# Nanobody substitutions against a Parcubacteria response regulatory domain-containing protein

The target is a response regulatory domain-containing protein from the Parcubacteria group.

Target sequence: MYKVLFVDDHKPFLEMYSLKFSQSGFETAVCQDSSKVLELARQTRPDIIFLDLVMGKHDGIEVLKQLKSTLETKWIPVVMFSNIDNAADRDLCIKNGASHYLVKIRFTPTELAEYARKVLTLM

Starting nanobody, numbered sequentially rather than by an antibody scheme: QVQLVESGGGLVQAGDSLRLSCAASGRTTPLFAMGWFRQAPGKERERVASIELVEGDTDYADSVKGRFTISRDNAKRTLYLQMNTLKPEDTAVYYCAAGSLGNFDYWGQGTQVTVSS

Structure prediction before any mutation:
């Protein structure tokens, strides 16, 4: 059973995606507080993290950098999942170690679960 | 713990074509992207082409656009690089790489391509 961590400061979003992923056979963890992400990732050891770019005072880019600079978490794939759709933010996230950058409006919860399954089972 | 093994390199004449293959094996963390890189003697390694593995988006270096095509066969776990209209400046060791769009963590040992004029 694959484990997914969702990081987003929007509680209804976390609830919607967590429910759909659980129904789709994932073990899910959620994190609303960007300051807790590193510790939760260490504890839960997710197979993939979906990380929002804009979270209150702390940008998702800072969380991304922290995850990729920490030995225990740097190997966990981080996929940015953001409402922001522009090349500059995408390129910055990719440069800082994001595995991909996905735009929220292009995905239903079902489609994101299908994406996650494909990426976790490819190769 | 992904192993990447390139094949298909060799000596060819300018204008010829070659197809490189990269077989991936081993248990792996998720892979989001694969690519081909090359390094000529005395030069920095450069990206030649890359492909995102779920949606299939490709990206190419300007020097190879229109001549090289990256593709993959997920069932065979194989990445390809079709190299057409080869030029002497394409001479290099070609490396297969895998990982994410932001970081290629796994590398093959390389295959030599030599294009004589």
């Amino acid at each position: 059973m694959y484990k997914v961590l969702f990081v987003d400061d929007h509680k209804p979003f976390l609830e919607m995606y967590s429910l759909k992923f659980s129904q789709s056979g994932f073990e899910t963890a959620v994190c609303q507080d960007s300051s807790k992400v590193l510790e939760l990732a260490r504890q839960t050891r997710p197979d993939i993290i979906f990380l929002d770019l804009v979270m209150g005072k702390h940008d998702g880019i800072e969380v991304l950098k922290q995850l990729k600079s920490t030995l225990e978490t740097k190997w966990i794939p981080v996929v940015m999942f953001s409402n922001i759709d522009n090349a500059a933010d995408r390129d910055l996230c990719i440069k800082n170690g994001a595995s991909h950058y996905l735009v929220k409006i292009r995905f239903t919860p079902t489609e994101l679960a299908e994406y996650a399954r494909k990426v976790l089972t490819l190769m | 713990q992904v192993q990447l093994v390139e094949s298909g390199g060799g000596l060819v004449q300018a204008g010829d074509s070659l197809r490189l293959s990269c077989a991936a094996s081993g248990r792996t963390t998720p892979l989001f992207a694969m690519g081909w890189f090359r390094q000529a003697p005395g030069k920095e390694r450069e990206r030649v082409a890359s492909i995102e593995l779920v949606e299939g988006d490709t990206d190419y270096a300007d020097s190879v656009k229109g001549r090289f095509t990256i593709s993959r066969d997920n069932a065979k776990r194989t990445l390809y690089l079709q190299m057409n209209t080869l030029k002497p400046e394409d001479t290099a060791v070609y490396y297969c790489a895998a990982g994410s769009l932001g970081n290629f963590d796994y590398w093959g040992q390389g295959t030599q391509v030599t294009v004589s004029s």

All structures and binding effects described here are computed, not measured.

## Pro30→Ile/Phe32→Leu

Should Pro30→Ile/Phe32→Leu be made, recognition of the target is predicted to deteriorate sharply. In the starting CDR1, Pro30 rests against the target's Pro77 and Leu120, while Phe32 contacts its Ile48, Pro77, Val79, Ser99 and Val119. The variant has no reliable binding pose. Both replacements are hydrophobic, so this mostly nonpolar patch probably needs a particular shape too.

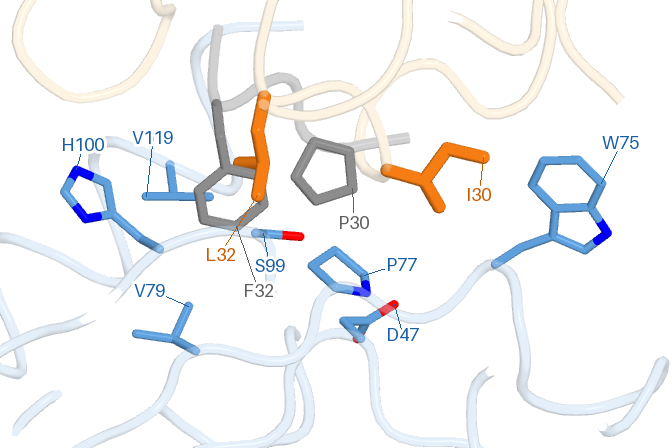
Pro30→Ile/Phe32→Leu, with old side chains in gray, new ones in orange and target residues, including Pro77, Val79 and Val119, in blue. Each close-up shows one of several predicted models, with close polar atoms joined by dashes; a bond that most other predictions lack is treated as absent in the text.

## Leu31→Arg

Predicted affinity following Leu31→Arg turns out much lower than the starting design's. Leu31 in CDR1 lies against the target's last residue, Met123, and with arginine there the nanobody cannot be placed confidently. A charged group is plausibly a poor partner for a greasy methionine side chain.

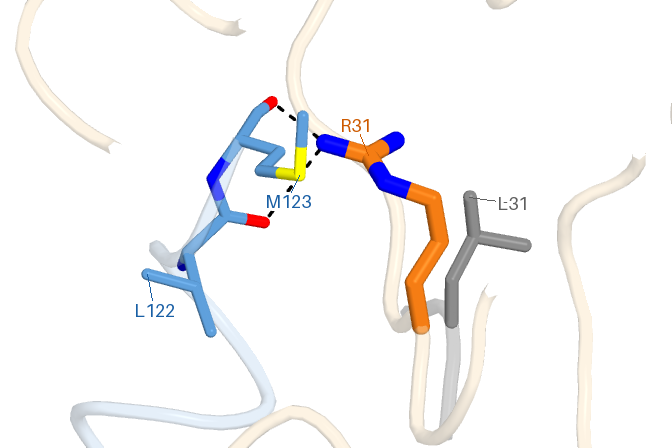
Leu31→Arg beside target Leu122 and Met123.

## Pro30→Met/Phe32→Tyr

Pro30→Met/Phe32→Tyr makes modelled binding far weaker. The original pair covers the patch around target Pro77, whereas the variant's contacts are uncertain. Methionine removes proline's backbone constraint, and tyrosine brings a hydroxyl into largely nonpolar surroundings. Either could be responsible.

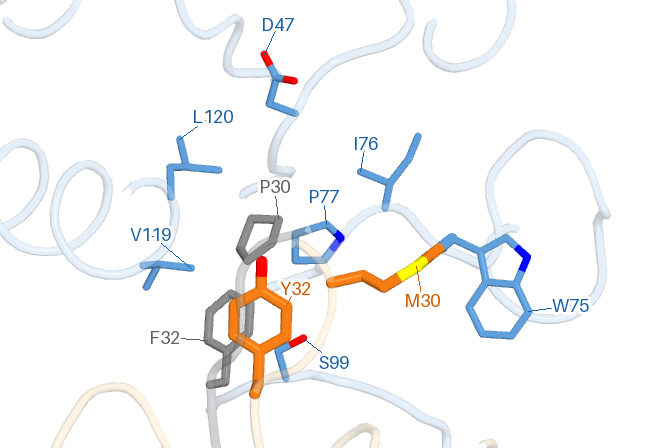
Pro30→Met/Phe32→Tyr near target Pro77, Ser99, Val119 and Leu120.

## Glu52→Trp/Leu53→Tyr

With Glu52→Trp/Leu53→Tyr, the nanobody is expected to bind much less avidly. In CDR2, Glu52 sits against target His100, and Leu53 just grazes target Leu122 and Met123. No convincing arrangement emerges for the variant, perhaps because two bulky aromatics crowd the loop or because the histidine loses a polar neighbor.

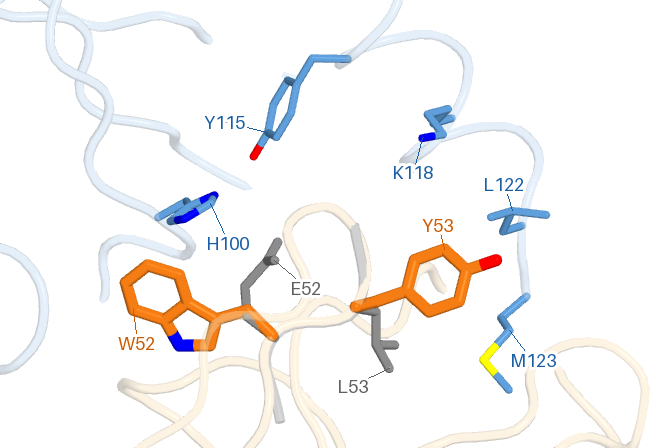
Glu52→Trp/Leu53→Tyr with target His100, Tyr115, Leu122 and Met123.

## Pro30→Arg/Asp105→Ala

Honestly, the Pro30→Arg/Asp105→Ala mutant looks like a big step backward in the predictions. Pro30 contacts target Pro77 and Leu120, while Asp105 in CDR3 only skims target Trp75. Putting a charge against nonpolar residues makes arginine the likelier culprit, but the variant has no dependable pose and neither substitution is tested alone.

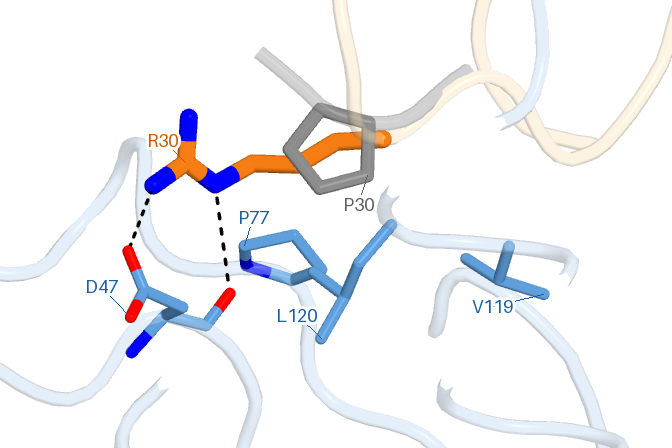
Pro30→Arg near target Asp47, Pro77, Val119 and Leu120.

## Gly102→Asn

Should Gly102→Asn be introduced, recognition is expected to deteriorate. Gly102 in CDR3 makes only marginal contact with target Ile94, and where the asparagine would sit is unclear. So small a contact explains little, although glycine may allow a tight approach or a useful loop shape. The starting nanobody remains the best design so far.

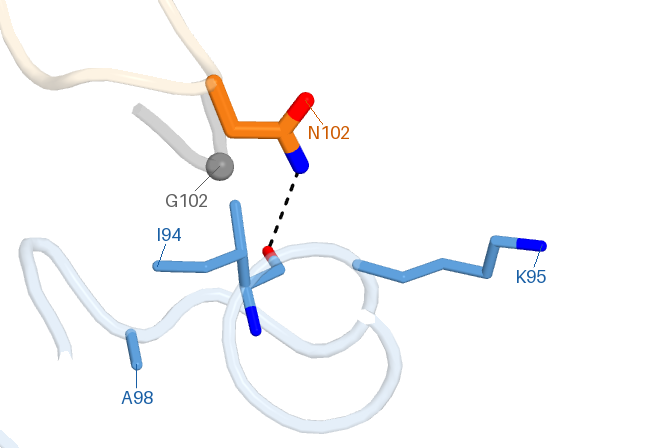
Gly102→Asn beside target Ile94, Lys95 and Ala98.

## Arg27→Val/Leu101→Phe

Computed affinity following Arg27→Val/Leu101→Phe turns out higher. Arg27 in CDR1 has no consistent partner, whereas valine settles against target Met123. In CDR3, Leu101 contacts target Ile94 and His100. Phenylalanine keeps only the His100 contact, but its backbone now hydrogen-bonds to the backbone of target Ser99.

The new hydrophobic contact, the hydrogen bond or both may account for the gain, even though Pro30 loses touch with target Leu120. Both substitutions are carried forward.

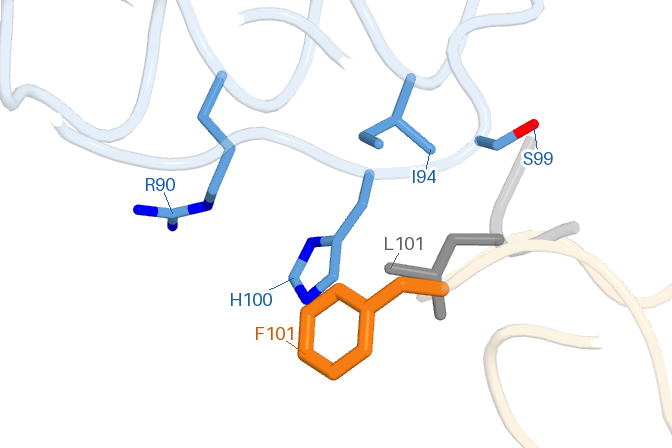
Leu101→Phe with target Arg90, Ile94, Ser99 and His100.

## Val54→Phe

Val54→Phe makes predicted binding far weaker than in the best design so far. Val54 in CDR2 nestles against Tyr115, Lys118 and Val119 on a target helix, and the phenylalanine variant finds no well-defined pose. The site probably has room for a compact hydrophobic side chain but not for a ring.

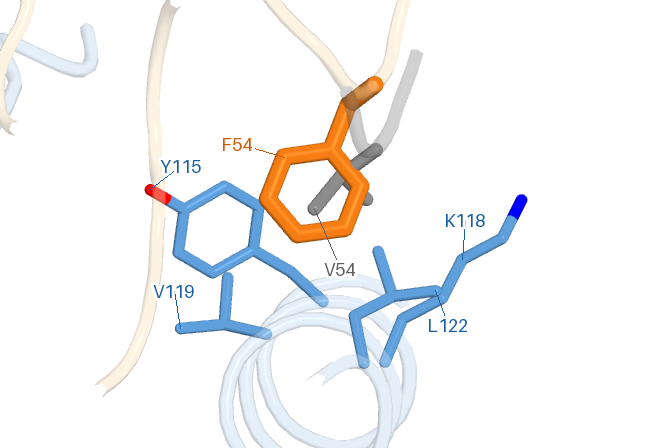
Val54→Phe beside target Tyr115, Lys118, Val119 and Leu122.

## Phe32→Leu

With Phe32→Leu, the modelled nanobody binds much less avidly. In the best design so far, Phe32 reaches target Pro77, Val79, Ser99, Tyr115 and Val119, while leucine's contacts cannot be established. This time the substitution stands alone, so it is damaging even with Pro30 intact. Leucine likely cannot cover the surface that the broad, flat ring does.

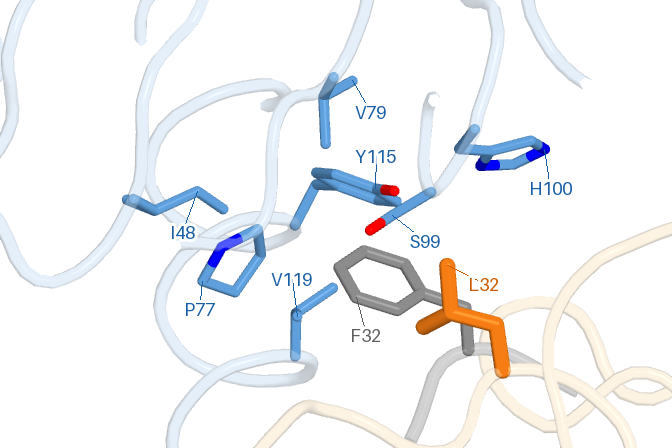
Phe32→Leu among target Ile48, Pro77, Val79, Ser99, Tyr115 and Val119.

## Leu31→Met/Phe101→Ser

The Leu31→Met/Phe101→Ser mutant looks like an improvement in predicted binding. By now Leu31 only brushes target Val119 and Met123, and methionine brushes just Val119. Ser101 retains both the backbone hydrogen bond to target Ser99 and the contact with target His100, so neither needs the aromatic ring.

Elsewhere, the nanobody's Glu55 gains a hydrogen bond to His100. A smaller residue at 101 might help CDR2 approach that histidine, though the two substitutions cannot be credited separately. Both are kept.

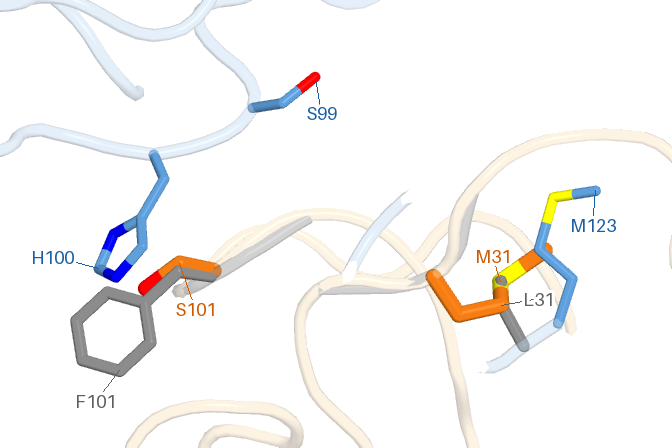
Leu31→Met/Phe101→Ser with target Ser99, His100 and Met123.

## Ser100→Ala/Ser101→Asp

Should Ser100→Ala/Ser101→Asp be made, predicted recognition will fall steeply. These CDR3 serines hold target Ser99 and His100, partly through the backbone hydrogen bond, and the variant cannot be positioned reliably. Alanine removes a hydroxyl, while aspartate adds a charge that may be costly to bury. Either might unsettle this close fit.

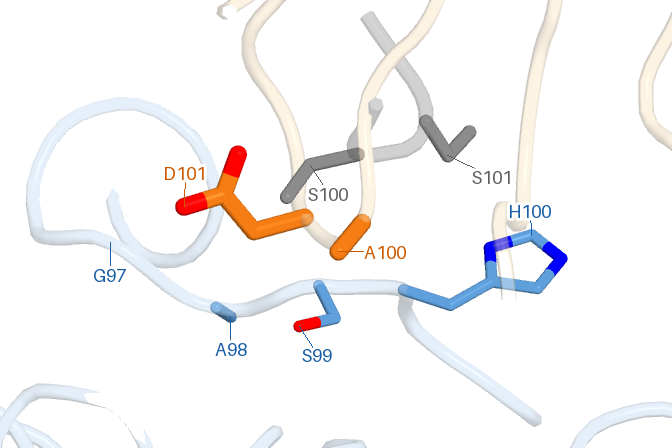
Ser100→Ala/Ser101→Asp, laid onto the earlier design's pose, near target Ala98, Ser99 and His100.

## Thr28→Asp

Modelled affinity following Thr28→Asp turns out higher. Both the old and new CDR1 residues only graze target Met123. Framework Arg77 of the nanobody also stops packing against Met123, so the contacts do not explain the gain. An effect on loop shape or electrostatics is possible but speculative. Asp28 joins the best design so far.

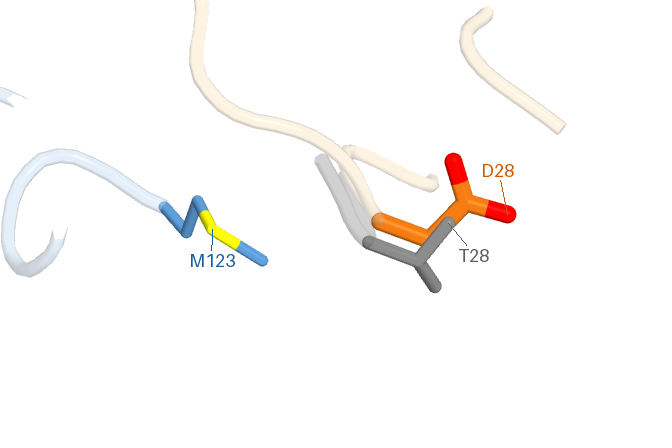
Thr28→Asp beside target Met123.

## Val27→Arg/Asp28→Thr

Val27→Arg/Asp28→Thr makes computed binding far weaker. Restoring these starting residues removes position 27's contact with target Met123, while position 28 still only skims it. The interface also shifts: Pro30 regains target Leu120, and the nanobody's Met34 and Leu53 meet Met123.

Meanwhile, Glu52 and Glu55 lose their hydrogen bonds to target His100, and Ser101 loses its backbone bond to target Ser99. The added nonpolar contacts apparently cannot make up for that polar network.

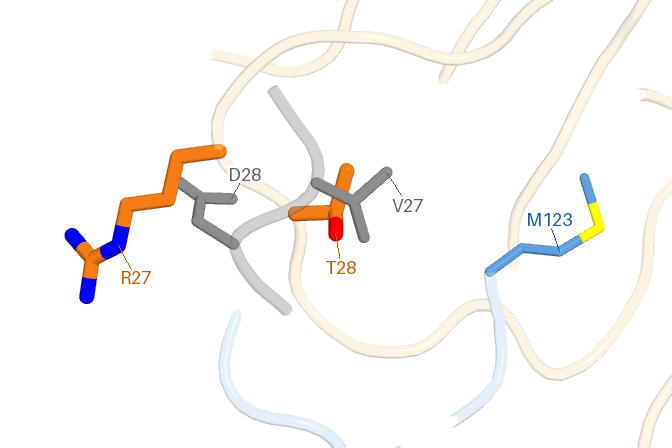
Val27→Arg/Asp28→Thr near target Met123, with the old binder laid onto the new pose.

## Asp28→Thr/Phe104→Leu

With Asp28→Thr/Phe104→Leu, the nanobody is predicted to bind far less avidly. Asp28 hardly reaches target Met123, Phe104 in CDR3 has no persistent target contact, and the variant's pose is uncertain, so contacts offer no explanation. The result fits the earlier preference for aspartate at 28, although Phe104 could also be supporting its own loop.

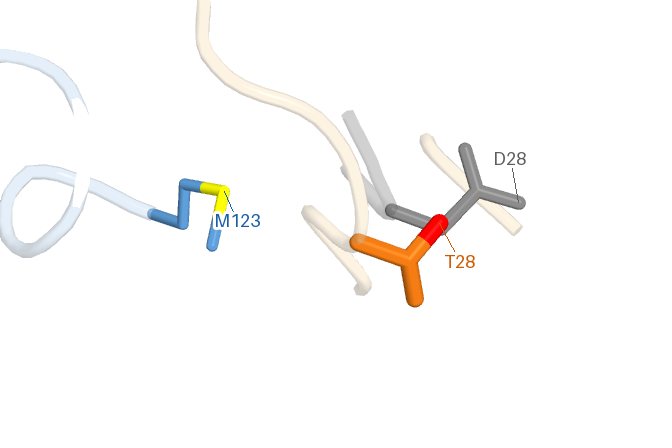
Asp28→Thr next to target Met123.

## Pro30→Phe/Glu52→Pro

Frankly, the Pro30→Phe/Glu52→Pro mutant looks like a major setback for predicted binding. Pro30 now lies against target Pro77, Val119 and Met123, and Glu52 hydrogen-bonds to target His100. The variant yields no trustworthy complex. Proline cannot reproduce glutamate's side-chain hydrogen bond, and phenylalanine may be too large for position 30.

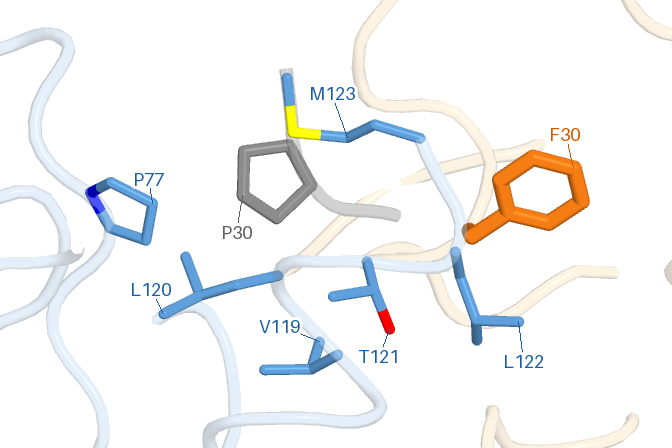
Pro30→Phe, laid onto the earlier design's pose, near target Pro77, Val119 and Met123.

## Pro30→Phe

Should Pro30→Phe be made alone, recognition is still expected to deteriorate badly. Proline's fit against target Pro77, Val119 and Met123 gives way to an unresolved pose, even with Glu52 in place. The site seems to suit a small, rigid residue, which agrees with the paired variants carrying isoleucine, methionine or arginine here.

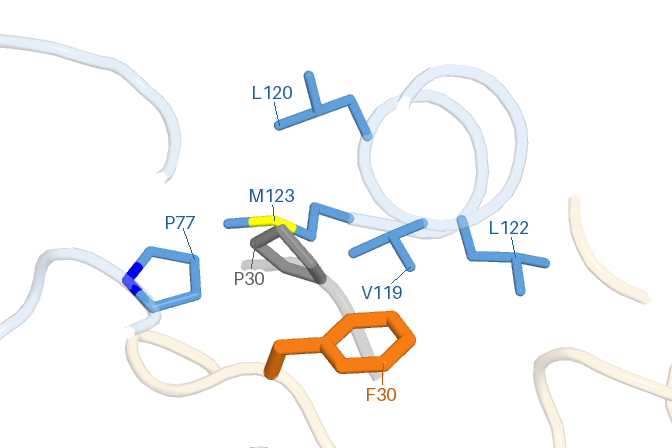
Pro30→Phe with target Pro77, Val119, Leu120 and Met123.

## Phe32→Tyr/Val54→Asp

Predicted affinity following Phe32→Tyr/Val54→Asp turns out much lower. Phe32 and Val54 occupy adjoining, largely hydrophobic sites that share target Val119, and the variant has no clear binding mode. Burying a hydroxyl or a carboxylate there probably costs more than it returns, even with target Lys118 nearby as a possible partner for aspartate.

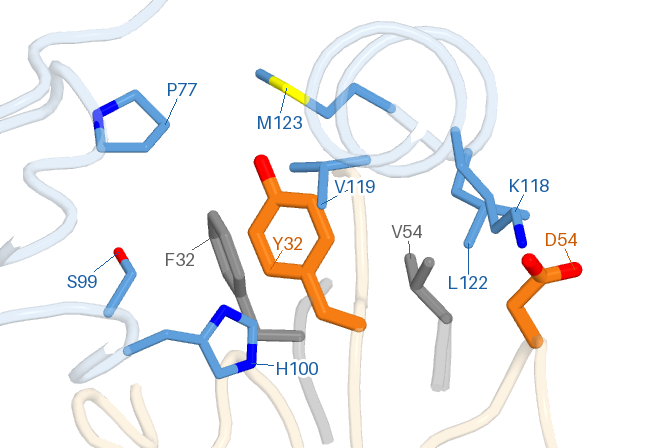
Phe32→Tyr/Val54→Asp near target Pro77, Ser99, Lys118 and Val119.

## Glu55→Asp/Ser101→Leu

Glu55→Asp/Ser101→Leu makes modelled binding much weaker. The shorter Asp55 still hydrogen-bonds to target His100. Leu101, however, leans on target Ile94 and gives up serine's His100 contact and backbone bond to target Ser99. The nanobody's Pro30 also leaves target Pro77, and its Arg77 loses a hydrogen bond to the backbone of target Met123.

Leu101 lacks the Ser99 bond in the starting design too, so leucine may draw CDR3 out of position. A contribution from Asp55 cannot be excluded.

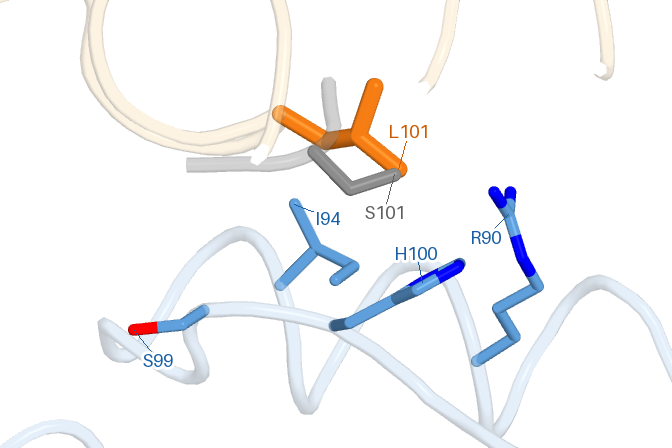
Ser101→Leu with target Arg90, Ile94, Ser99 and His100.

## The final design: Arg27→Val/Thr28→Asp/Leu31→Met/Leu101→Ser

The best design overall carries these four substitutions. It is predicted to bind far better than the start, with moderate confidence in its modelled interface.

Final sequence: QVQLVESGGGLVQAGDSLRLSCAASGVDTPMFAMGWFRQAPGKERERVASIELVEGDTDYADSVKGRFTISRDNAKRTLYLQMNTLKPEDTAVYYCAAGSSGNFDYWGQGTQVTVSS

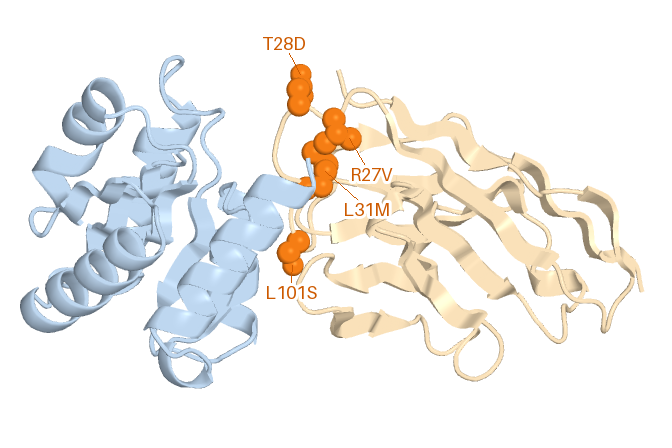
The final complex, with the target in pale blue, the nanobody in pale orange and side chains that differ from the start as orange spheres.

## What this target wants from a binder

The predictions favor a closely fitted hydrophobic center. That means a small, rigid Pro30 by target Pro77, an aromatic Phe32 over target Ile48, Val79 and Val119, and a compact Val54 against the helix bearing Tyr115 and Lys118. At the target's C-terminal end, Val27 contacts Met123, while the framework supplies Asn74 against Leu122 and Arg77 bonded to the Met123 backbone. Methionine is accepted at 31, and aspartate is preferred to threonine at 28 for reasons the contacts leave open.

They also favor a polar network beside that center. The nanobody's acidic Glu52 and Glu55 hydrogen-bond to target His100, and its Ser100 and Ser101 lie along target Ser99. At 101, the backbone hydrogen bond appears to matter more than bulk, since both phenylalanine and serine support it.

On their own, phenylalanine at 30 or 54, arginine at 31, leucine at 32 and asparagine at 102 all weaken predicted binding. Paired substitutions argue less directly against tyrosine at 32, aspartate at 54, leucine or aspartate at 101, and replacing Glu52. Above all, the predictions favor keeping the hydrogen bonds to target Ser99 and His100 over trading them for more hydrophobic contact.